Antibody Fv edits against a bacterial YlxR domain-containing protein

Target, the YlxR domain-containing protein (residues unprefixed): MKAKKIPLRMCTGCMEMKPKKELVRVVKSPEGDVSIDLTGKKSGRGAYVCKSIECFEKAFKTKRLSRNLETNISEEIYEKLKDEVSNE

Starting Fv (heavy chain H:, light chain L:, each numbered sequentially): VH: QVQLVQSGAEVKKPGSSVKVSCKASGYDDDDDFIHWVRQAPGQGLEWMGIIDIFDGNAYYNQRFKGRVTITADESTSTAYMELSSLRSEDTAVYYCARLEGGPEDIYYWGQGTLVTVSS VL: DIVMTQTPLSLSVTPGQPASISCRSSQSLLSSDGFHLLHWYLQKPGQSPQLLIYKVSHLASGVPDRFSGSGSGTDFTLKISRVEAEDVGVYYCMQSLRGPITFGQGTKLEIK

Predicted starting complex, target first:
């Protein structure tokens, strides 16, 4: 039986490759809602960001988060996401 | 066995676009990243970007200033790289590859696609 | 961007003799998972690159044990204990820690 790879993802903010456990998934649901996916099981298009406000700011300001989710992210939605990350 | 098979060579005029395909087969869904790397004649390797085939997240080398678009079709395990506003210095062999460190049974480079840009 | 600097850029070696290639990065390549994300590739004439060594010192499948890698932080070395004719080509180091992912300039190895 082959050894399994350690799953890595690139942070949308800082562009560092990190273990998935160090990242949070931001998801756009099929209905268009954008939220934090705490379980990894939410349906929709996802992107990964470090668990830090700095990386969320980079991902938002560079438009990488909007591009990877294929949706506009208003400042209002972004502030909601920031609050969700801070409460973890 | 993992394989990466690329589309054939192309000859393009300056100012046009090229789209190279890369079909991947025989691997685990959760860790399928495809990199794009190019090599101009007699030159070294230059990373263009990466995509996760299953969620479509792509990340780019800013040196291309938005001229590169990398996409994927999850249903066919195929990644695409499109380079626009072609210039003569874009003449190169374009590779898709898996570049991650880890268990070795999935590490491959595609055969390369020569793109020639000439007037 | 993390700059990768290889030395020498060209190497001419008598068969059976050792060879050593240095790669220096402008920043530490240590990942939070405890590995340095530094890898070595060989591009033989007319071929696609192939993985030789991943994460500094782990040999890829099918690579002869006369190849070895070492280093940490920002300084890394590829060694060939006895160069053979099949080893000719261009050797590249690569970092995968941070985008943009970057390669060294390459070291061309020839037999004299």
């Amino acid at each position: 039986m082959k050894a399994k790879k350690i799953p890595l993802r690139m942070c949308t903010g800082c562009m560092e490759m990190k273990p998935k456990k160090e990242l949070v998934r931001v998801v756009k649901s099929p209905e268009g809602d954008v939220s934090i996916d705490l379980t990894g099981k939410k349906s929709g298009r996802g992107a990964y960001v470090c668990k830090s406000i700095e990386c969320f700011e980079k991902a938002f300001k560079t438009k990488r988060l909007s591009r990877n989710l294929e949706t506009n992210i208003s400042e209002e939605i972004y502030e909601k996401l920031k609050d969700e990350v801070s409460n973890e | 066995q993992v394989q990466l098979v690329q589309s054939g060579a192309e000859v393009k005029k300056p100012g046009s676009s090229v789209k190279v395909s890369c079909k991947a087969s025989g691997y685990d869904d959760d860790d399928d990243f495809i990199h794009w790397v190019r090599q101009a004649p007699g030159q070294g390797l230059e990373w263009m970007g990466i995509i996760d085939i299953f969620d479509g997240n792509a990340y780019y080398n800013q040196r291309f200033k938005g001229r590169v678009t990398i996409t994927a079709d999850e249903s066919t395990s195929t990644a695409y790289m499109e380079l626009s506003s072609l210039r003569s210095e874009d003449t190169a062999v374009y590779y898709c590859a898996r570049l991650e460190g880890g268990p070795e049974d999935i590490y491959y480079w595609g055969q390369g696609t020569l793109v020639t840009v000439s007037s | 961007d993390i700059v990768m600097t290889q030395t020498p850029l060209s190497l001419s070696v008598t068969p059976g003799q050792p060879a050593s290639i240095s790669c220096r990065s402008s920043q530490s390549l240590l990942s939070s998972d405890g590995f340095h994300l530094l890898h070595w590739y060989l591009q033989k004439p007319g071929q696609s690159p192939q993985l030789l060594i991943y994460k500094v010192s782990h040999l890829a499948s099918g690579v002869p044990d006369r190849f070895s890698g070492s280093g940490s932080g920002t300084d890394f070395t590829l060694k060939i204990s006895r160069v053979e004719a099949e080893d000719v080509g261009v050797y590249y180091c690569m970092q995968s820690l941070r985008g943009p992912i970057t390669f060294g300039q390459g070291t061309k190895l020839e037999i004299k």

All structures and binding effects described here are computed predictions, and none has been measured.

Trial 1. H:G101N adds a side chain at a CDR-H3 position with no stable target contact. The edit is predicted to be neutral, so the starting Fv remains the template, the best design so far. The asparagine only grazes L8 and M17, probably too lightly to matter.

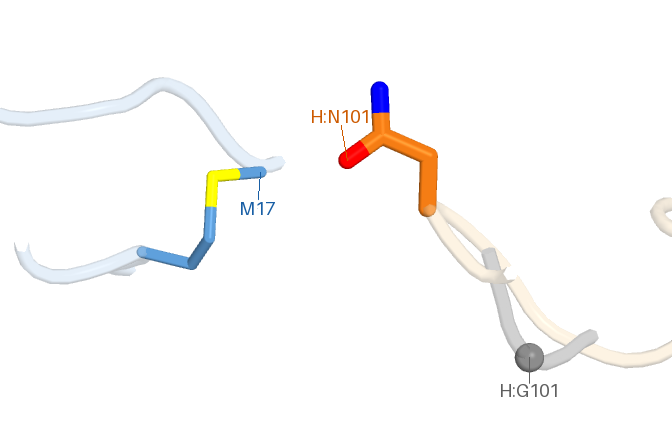
H:G101N near M17, with the old binder overlaid on the new pose (old side chain gray, new orange, target blue). Throughout, dashed lines are the polar contacts of just the one model drawn; the text goes by what most predictions agree on, which may be fewer bonds.

Trial 2. H:N57Y replaces a CDR-H2 asparagine that hydrogen-bonds to the G46 backbone and rests against A47 and N68. Predicted affinity is lower, and the edit is dropped. The variant cannot be placed reliably; a bulky ring plausibly fits poorly where a compact amide meets the target's backbone.

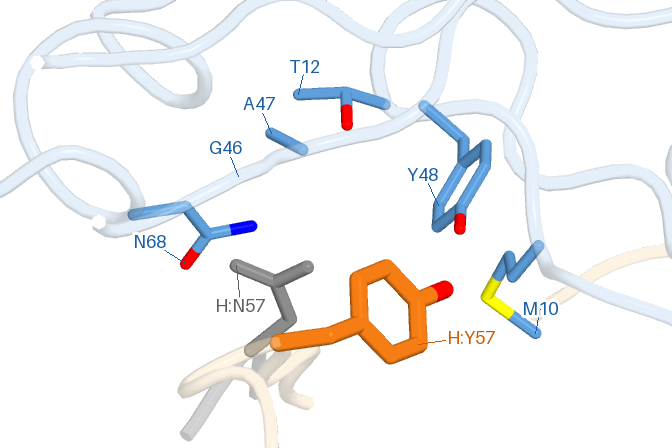
H:N57Y overlaid on the template's pose, with M10, T12, G46, A47, Y48 and N68.

Trial 3. H:D30N + H:I106L changes a CDR-H1 aspartate that brushes R9 and a CDR-H3 isoleucine with no lasting contact. Predicted affinity is about the same, and the template stands. H:N30 hydrogen-bonds to R9 through its backbone, apparently for little net gain, while H:L106 stays unengaged.

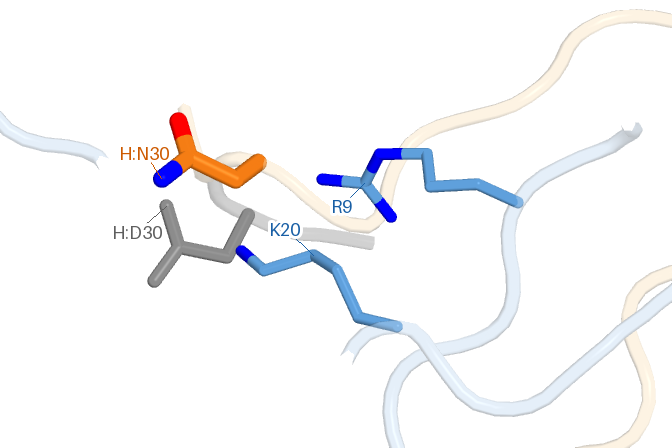
H:D30N with R9 and K20.

Trial 4. L:D33Y replaces a CDR-L1 aspartate that only skims L8 and P19. The modelled interface improves, and this variant becomes the template. The tyrosine packs against both residues, although H:N57 loses its contact with A47. An aromatic ring likely suits this nonpolar leucine and proline patch better than a carboxylate, which is costly to remove from water.

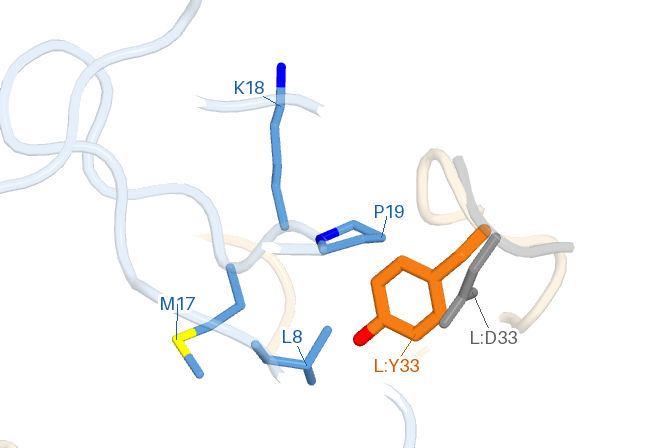
L:D33Y with L8, M17, K18 and P19.

Trial 5. H:D52S + H:N57T alters two CDR-H2 residues: H:D52 forms a salt bridge with R9, and H:N57 bonds to the G46 backbone and contacts N68. The pair is predicted to impair binding severely and is discarded. No dependable pose emerges. Serine cannot supply the charge, and branched threonine may not reach the backbone, but their effects cannot be separated.

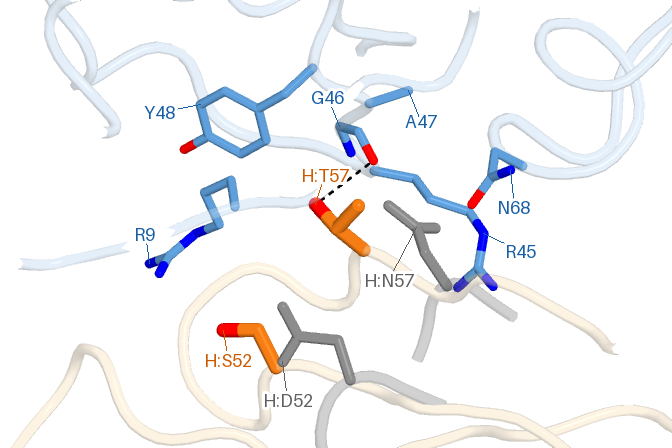
H:D52S + H:N57T with R9, R45, G46, A47, Y48 and N68.

Trial 6. L:L97Y + L:P100V edits CDR-L3, where L:L97 lies against E16 and shares a backbone hydrogen bond with M17, and L:P100 grazes M15. Predicted affinity is far lower, leaving the template unchanged. The binding geometry is uncertain. Adding a ring while removing proline's constraint may distort a loop that pairs with a target strand.

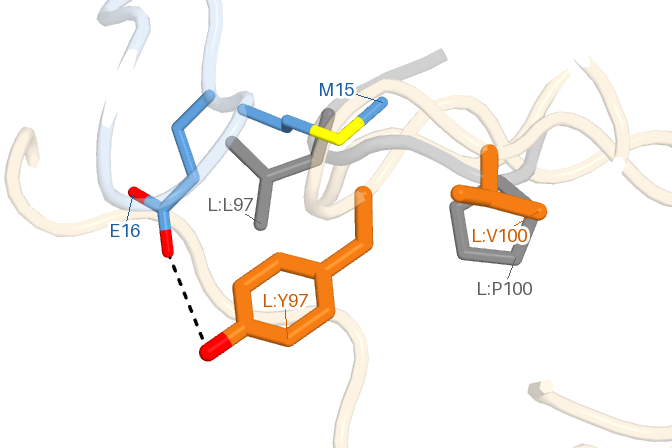
L:L97Y + L:P100V beside M15 and E16.

Trial 7. The edits are H:A58G + H:Y59R + L:L97F. The H:A58 backbone bonds to N68, H:Y59 covers M10, T12 and M15, and L:L97 meets E16 and M17. Together they are predicted to be strongly deleterious, and none is kept. No trustworthy pose is available, though a charge on the methionine patch, a looser CDR-H2 and a second try at an aromatic L:97 could each contribute.

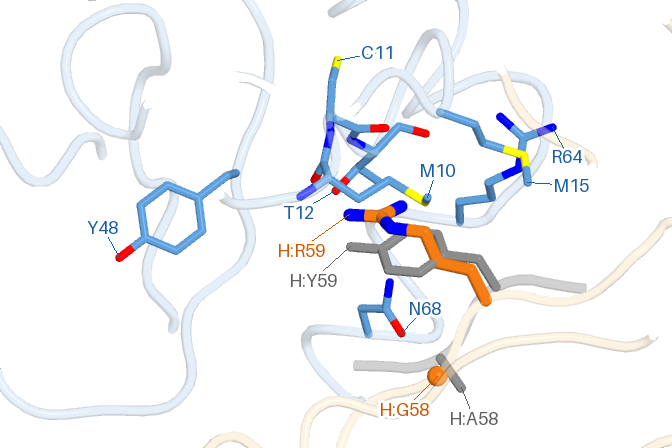
H:A58G + H:Y59R overlaid on the template's pose, near M10, T12, M15, R64 and N68.

Trial 8. H:D31N + L:G99R replaces an aspartate that packs and pairs with K5 in this template, and a glycine bonded backbone to backbone with M15. Predicted affinity is much lower, so the template holds. The complex is not modelled with confidence. Losing an acid beside lysine, or crowding the close backbone pairing with arginine, might be responsible.

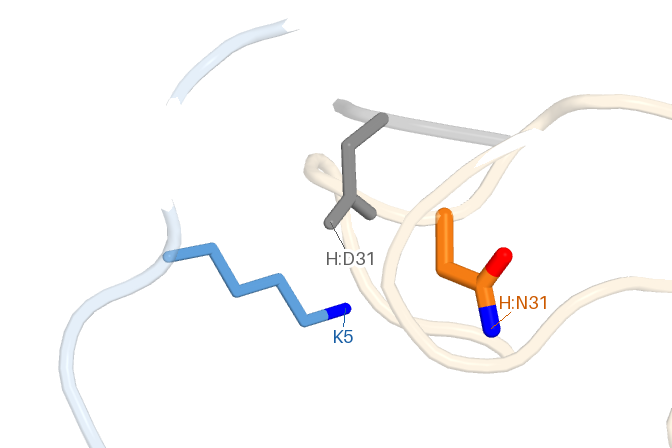
H:D31N overlaid on the template's pose, with K5.

Trial 9. H:D30E + H:I50V + H:Y59I changes a marginal R9 contact, an isoleucine resting on M10, and the tyrosine over M10, T12 and M15. The combination is predicted to impair binding greatly and is set aside. Its placement is unreliable, but two smaller side chains may leave M10 poorly covered, even though both are hydrophobic.

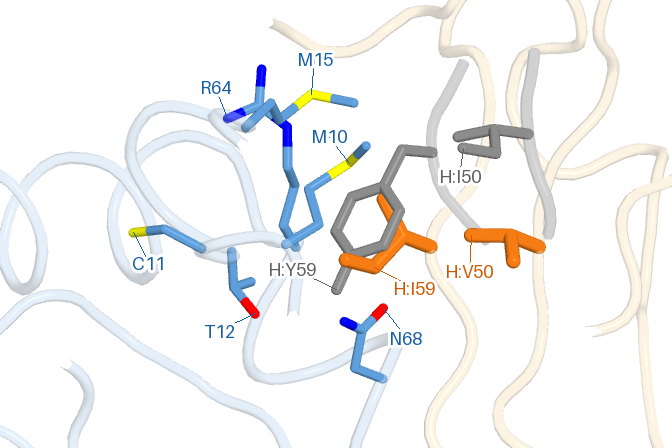
H:I50V + H:Y59I with M10, C11, T12, M15, R64 and N68.

Trial 10. H:D55E + H:P103K lengthens a CDR-H2 acid that scarcely reaches R9 and R45, and replaces a CDR-H3 proline with no stable contact. The pair is predicted to be beneficial and enters the template. H:E55 forms a salt bridge with R25, bonds to the G46 backbone and packs against G46 and Y48, while H:K103 merely brushes K4. Glutamate's extra reach is a plausible explanation, although neither edit is tested alone.

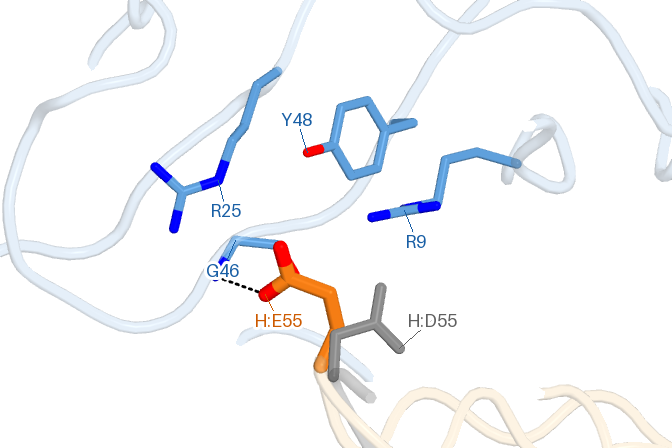
H:D55E with R9, R25, G46 and Y48.

Trial 11. H:G101N + L:I101Y changes one residue in each CDR3, neither in steady contact with the target. Predicted affinity is higher, and both edits carry forward. L:Y101 packs against M10, while H:N101 remains unengaged. Elsewhere, H:D29 and H:D31 pair with K5 and H:W47 meets M15; H:D31 and H:F33 release R9, and H:E55 releases R25. Since H:G101N alone is neutral in trial 1, fuller coverage of M10 may explain the gain, though the template differs.

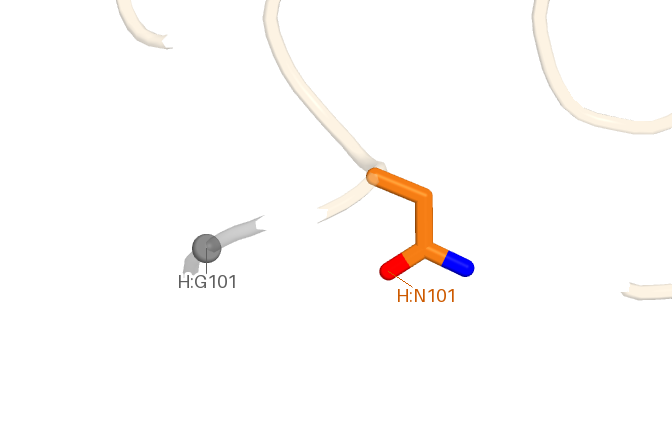
H:G101N, with the old binder overlaid on the new pose and no target residue close enough to draw.

Trial 12. H:D29Y + H:E55Q replaces two acids: H:D29 pairs with K5, while H:E55 now pairs with R9, hydrogen-bonds to Y48 and packs against both. The modelled interface deteriorates, and the acids stay. H:Y29 only grazes K5, and H:Q55 hardly reaches R9 and R45. The lost salt bridges probably outweigh a new hydrogen bond from H:Y59 to T12.

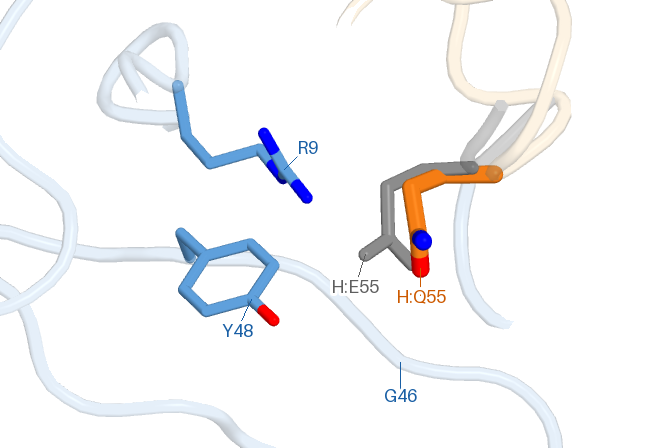
H:E55Q with R9, G46 and Y48.

Trial 13. The edits are H:F33L + H:D52G + H:Y59F. H:F33 contacts L8 and M17, H:D52 pairs with R9, and H:Y59 covers M10 and T12 while bonding to the M10 backbone. The modelled interface deteriorates sharply, and the template is retained. In a shifted pose, H:L33 meets R9, H:G52 is unengaged, and H:F59 contacts M10, T12, M15 and R64. Salt bridges to K5 vanish as others form with R9 and K20. Losing the H:D52 charge and the tyrosine hydroxyl may both matter.

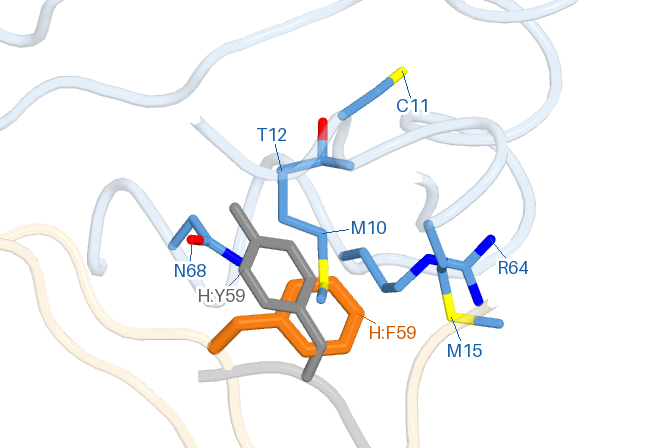
H:Y59F with M10, C11, T12, M15, R64 and N68.

Trial 14. H:D29W + L:R98D replaces the salt-bridge partners of K5 and E16, respectively. This is predicted to be highly deleterious, and neither edit is adopted. The tryptophan finds no stable contact, L:D98 just skims C14, and the backbone bond between L:G99 and M15 disappears. Repulsion from E16 may dislodge CDR-L3, compounding the loss at K5.

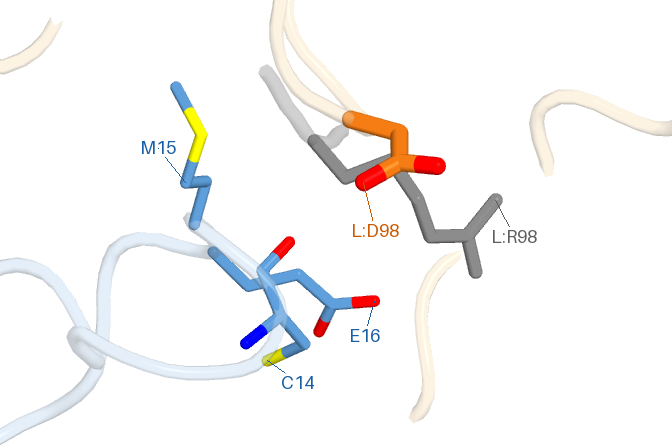
L:R98D with C14, M15 and E16.

Trial 15. H:E100D shortens a CDR-H3 acid that lightly touches M17. Predicted affinity is essentially unchanged, as is the template. H:D100 makes no lasting contact, and H:D29 and H:D31 lose their salt bridges with K5. The contacts do not explain why this costs so little.

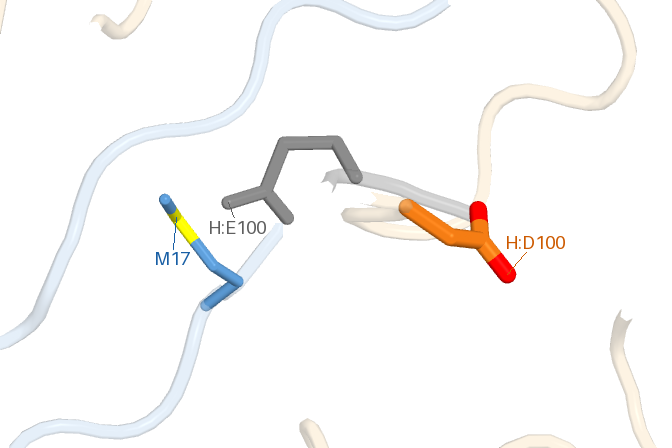
H:E100D near M17.

Trial 16. H:F54I + H:L99Q + L:S32E changes a CDR-H2 phenylalanine that grazes R9, plus CDR-H3 and CDR-L1 residues with no stable contact in this template. The set is predicted to improve binding and is kept. L:E32 packs and forms a salt bridge with K18, despite sitting near the like-charged E22. H:I54 and H:Q99 only brush R9 and M17, respectively. H:D31 switches from K5 to R9, H:Y59 bonds to T12, and H:N101 meets P7. The K18 pairing may help, but no edit is isolated.

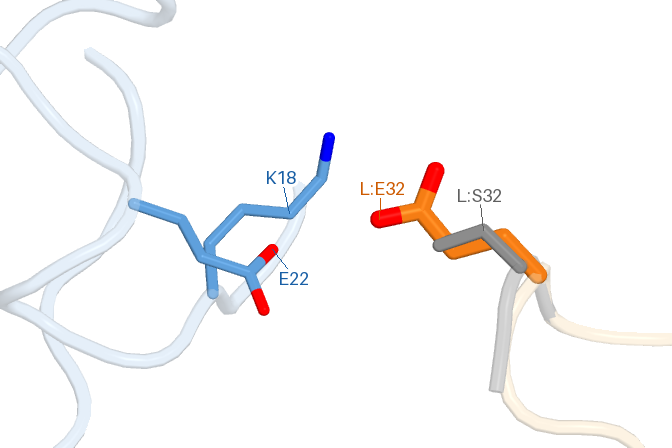
L:S32E with K18 and E22.

The best design overall comes from trial 16 and carries H:F54I + H:D55E + H:L99Q + H:G101N + H:P103K + L:S32E + L:D33Y + L:I101Y. Its interface is confidently modelled, and its predicted affinity is far higher than that of the starting Fv.

Final Fv: VH: QVQLVQSGAEVKKPGSSVKVSCKASGYDDDDDFIHWVRQAPGQGLEWMGIIDIIEGNAYYNQRFKGRVTITADESTSTAYMELSSLRSEDTAVYYCARQENGKEDIYYWGQGTLVTVSS VL: DIVMTQTPLSLSVTPGQPASISCRSSQSLLSEYGFHLLHWYLQKPGQSPQLLIYKVSHLASGVPDRFSGSGSGTDFTLKISRVEAEDVGVYYCMQSLRGPYTFGQGTKLEIK

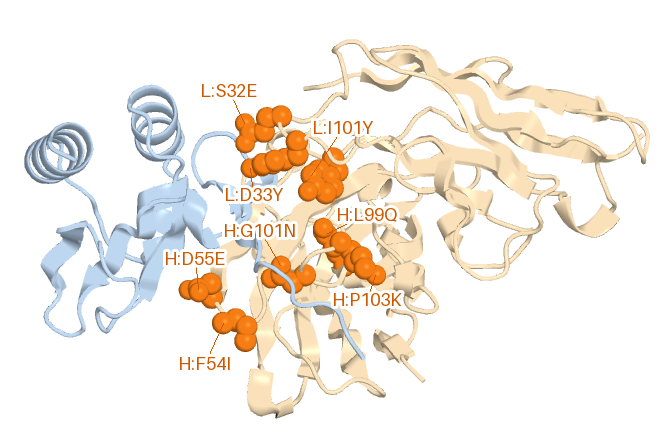
The final complex, with the target pale blue, the binder pale orange and side chains that differ from the start as orange spheres.

The predictions favor acids facing this target's basic residues: H:D31, H:D52 and the longer H:E55 around R9, H:D29 toward the N-terminal lysines, and L:E32 at K18. The acidic E16 calls for the opposite charge, supplied by L:R98.

On the nonpolar patches they favor large side chains. L:Y33, the only gain traced to a single edit, ends up against P19 and hydrogen-bonded to E22. H:I50, H:Y59 and L:Y101 cover M10, with H:Y59 also bonding to T12 and the M10 backbone. Close to the target's strands, compact residues are preferred: H:N57 at G46 and L:G99 at M15, with the H:G56 and H:A58 backbones adding bonds to R45 and N68.

The predictions disfavor tyrosine at H:57. With less certainty, because these edits come in combinations, they also argue against removing the acids around R9, reversing the charge at L:98, replacing H:Y59, or enlarging L:L97 and L:G99.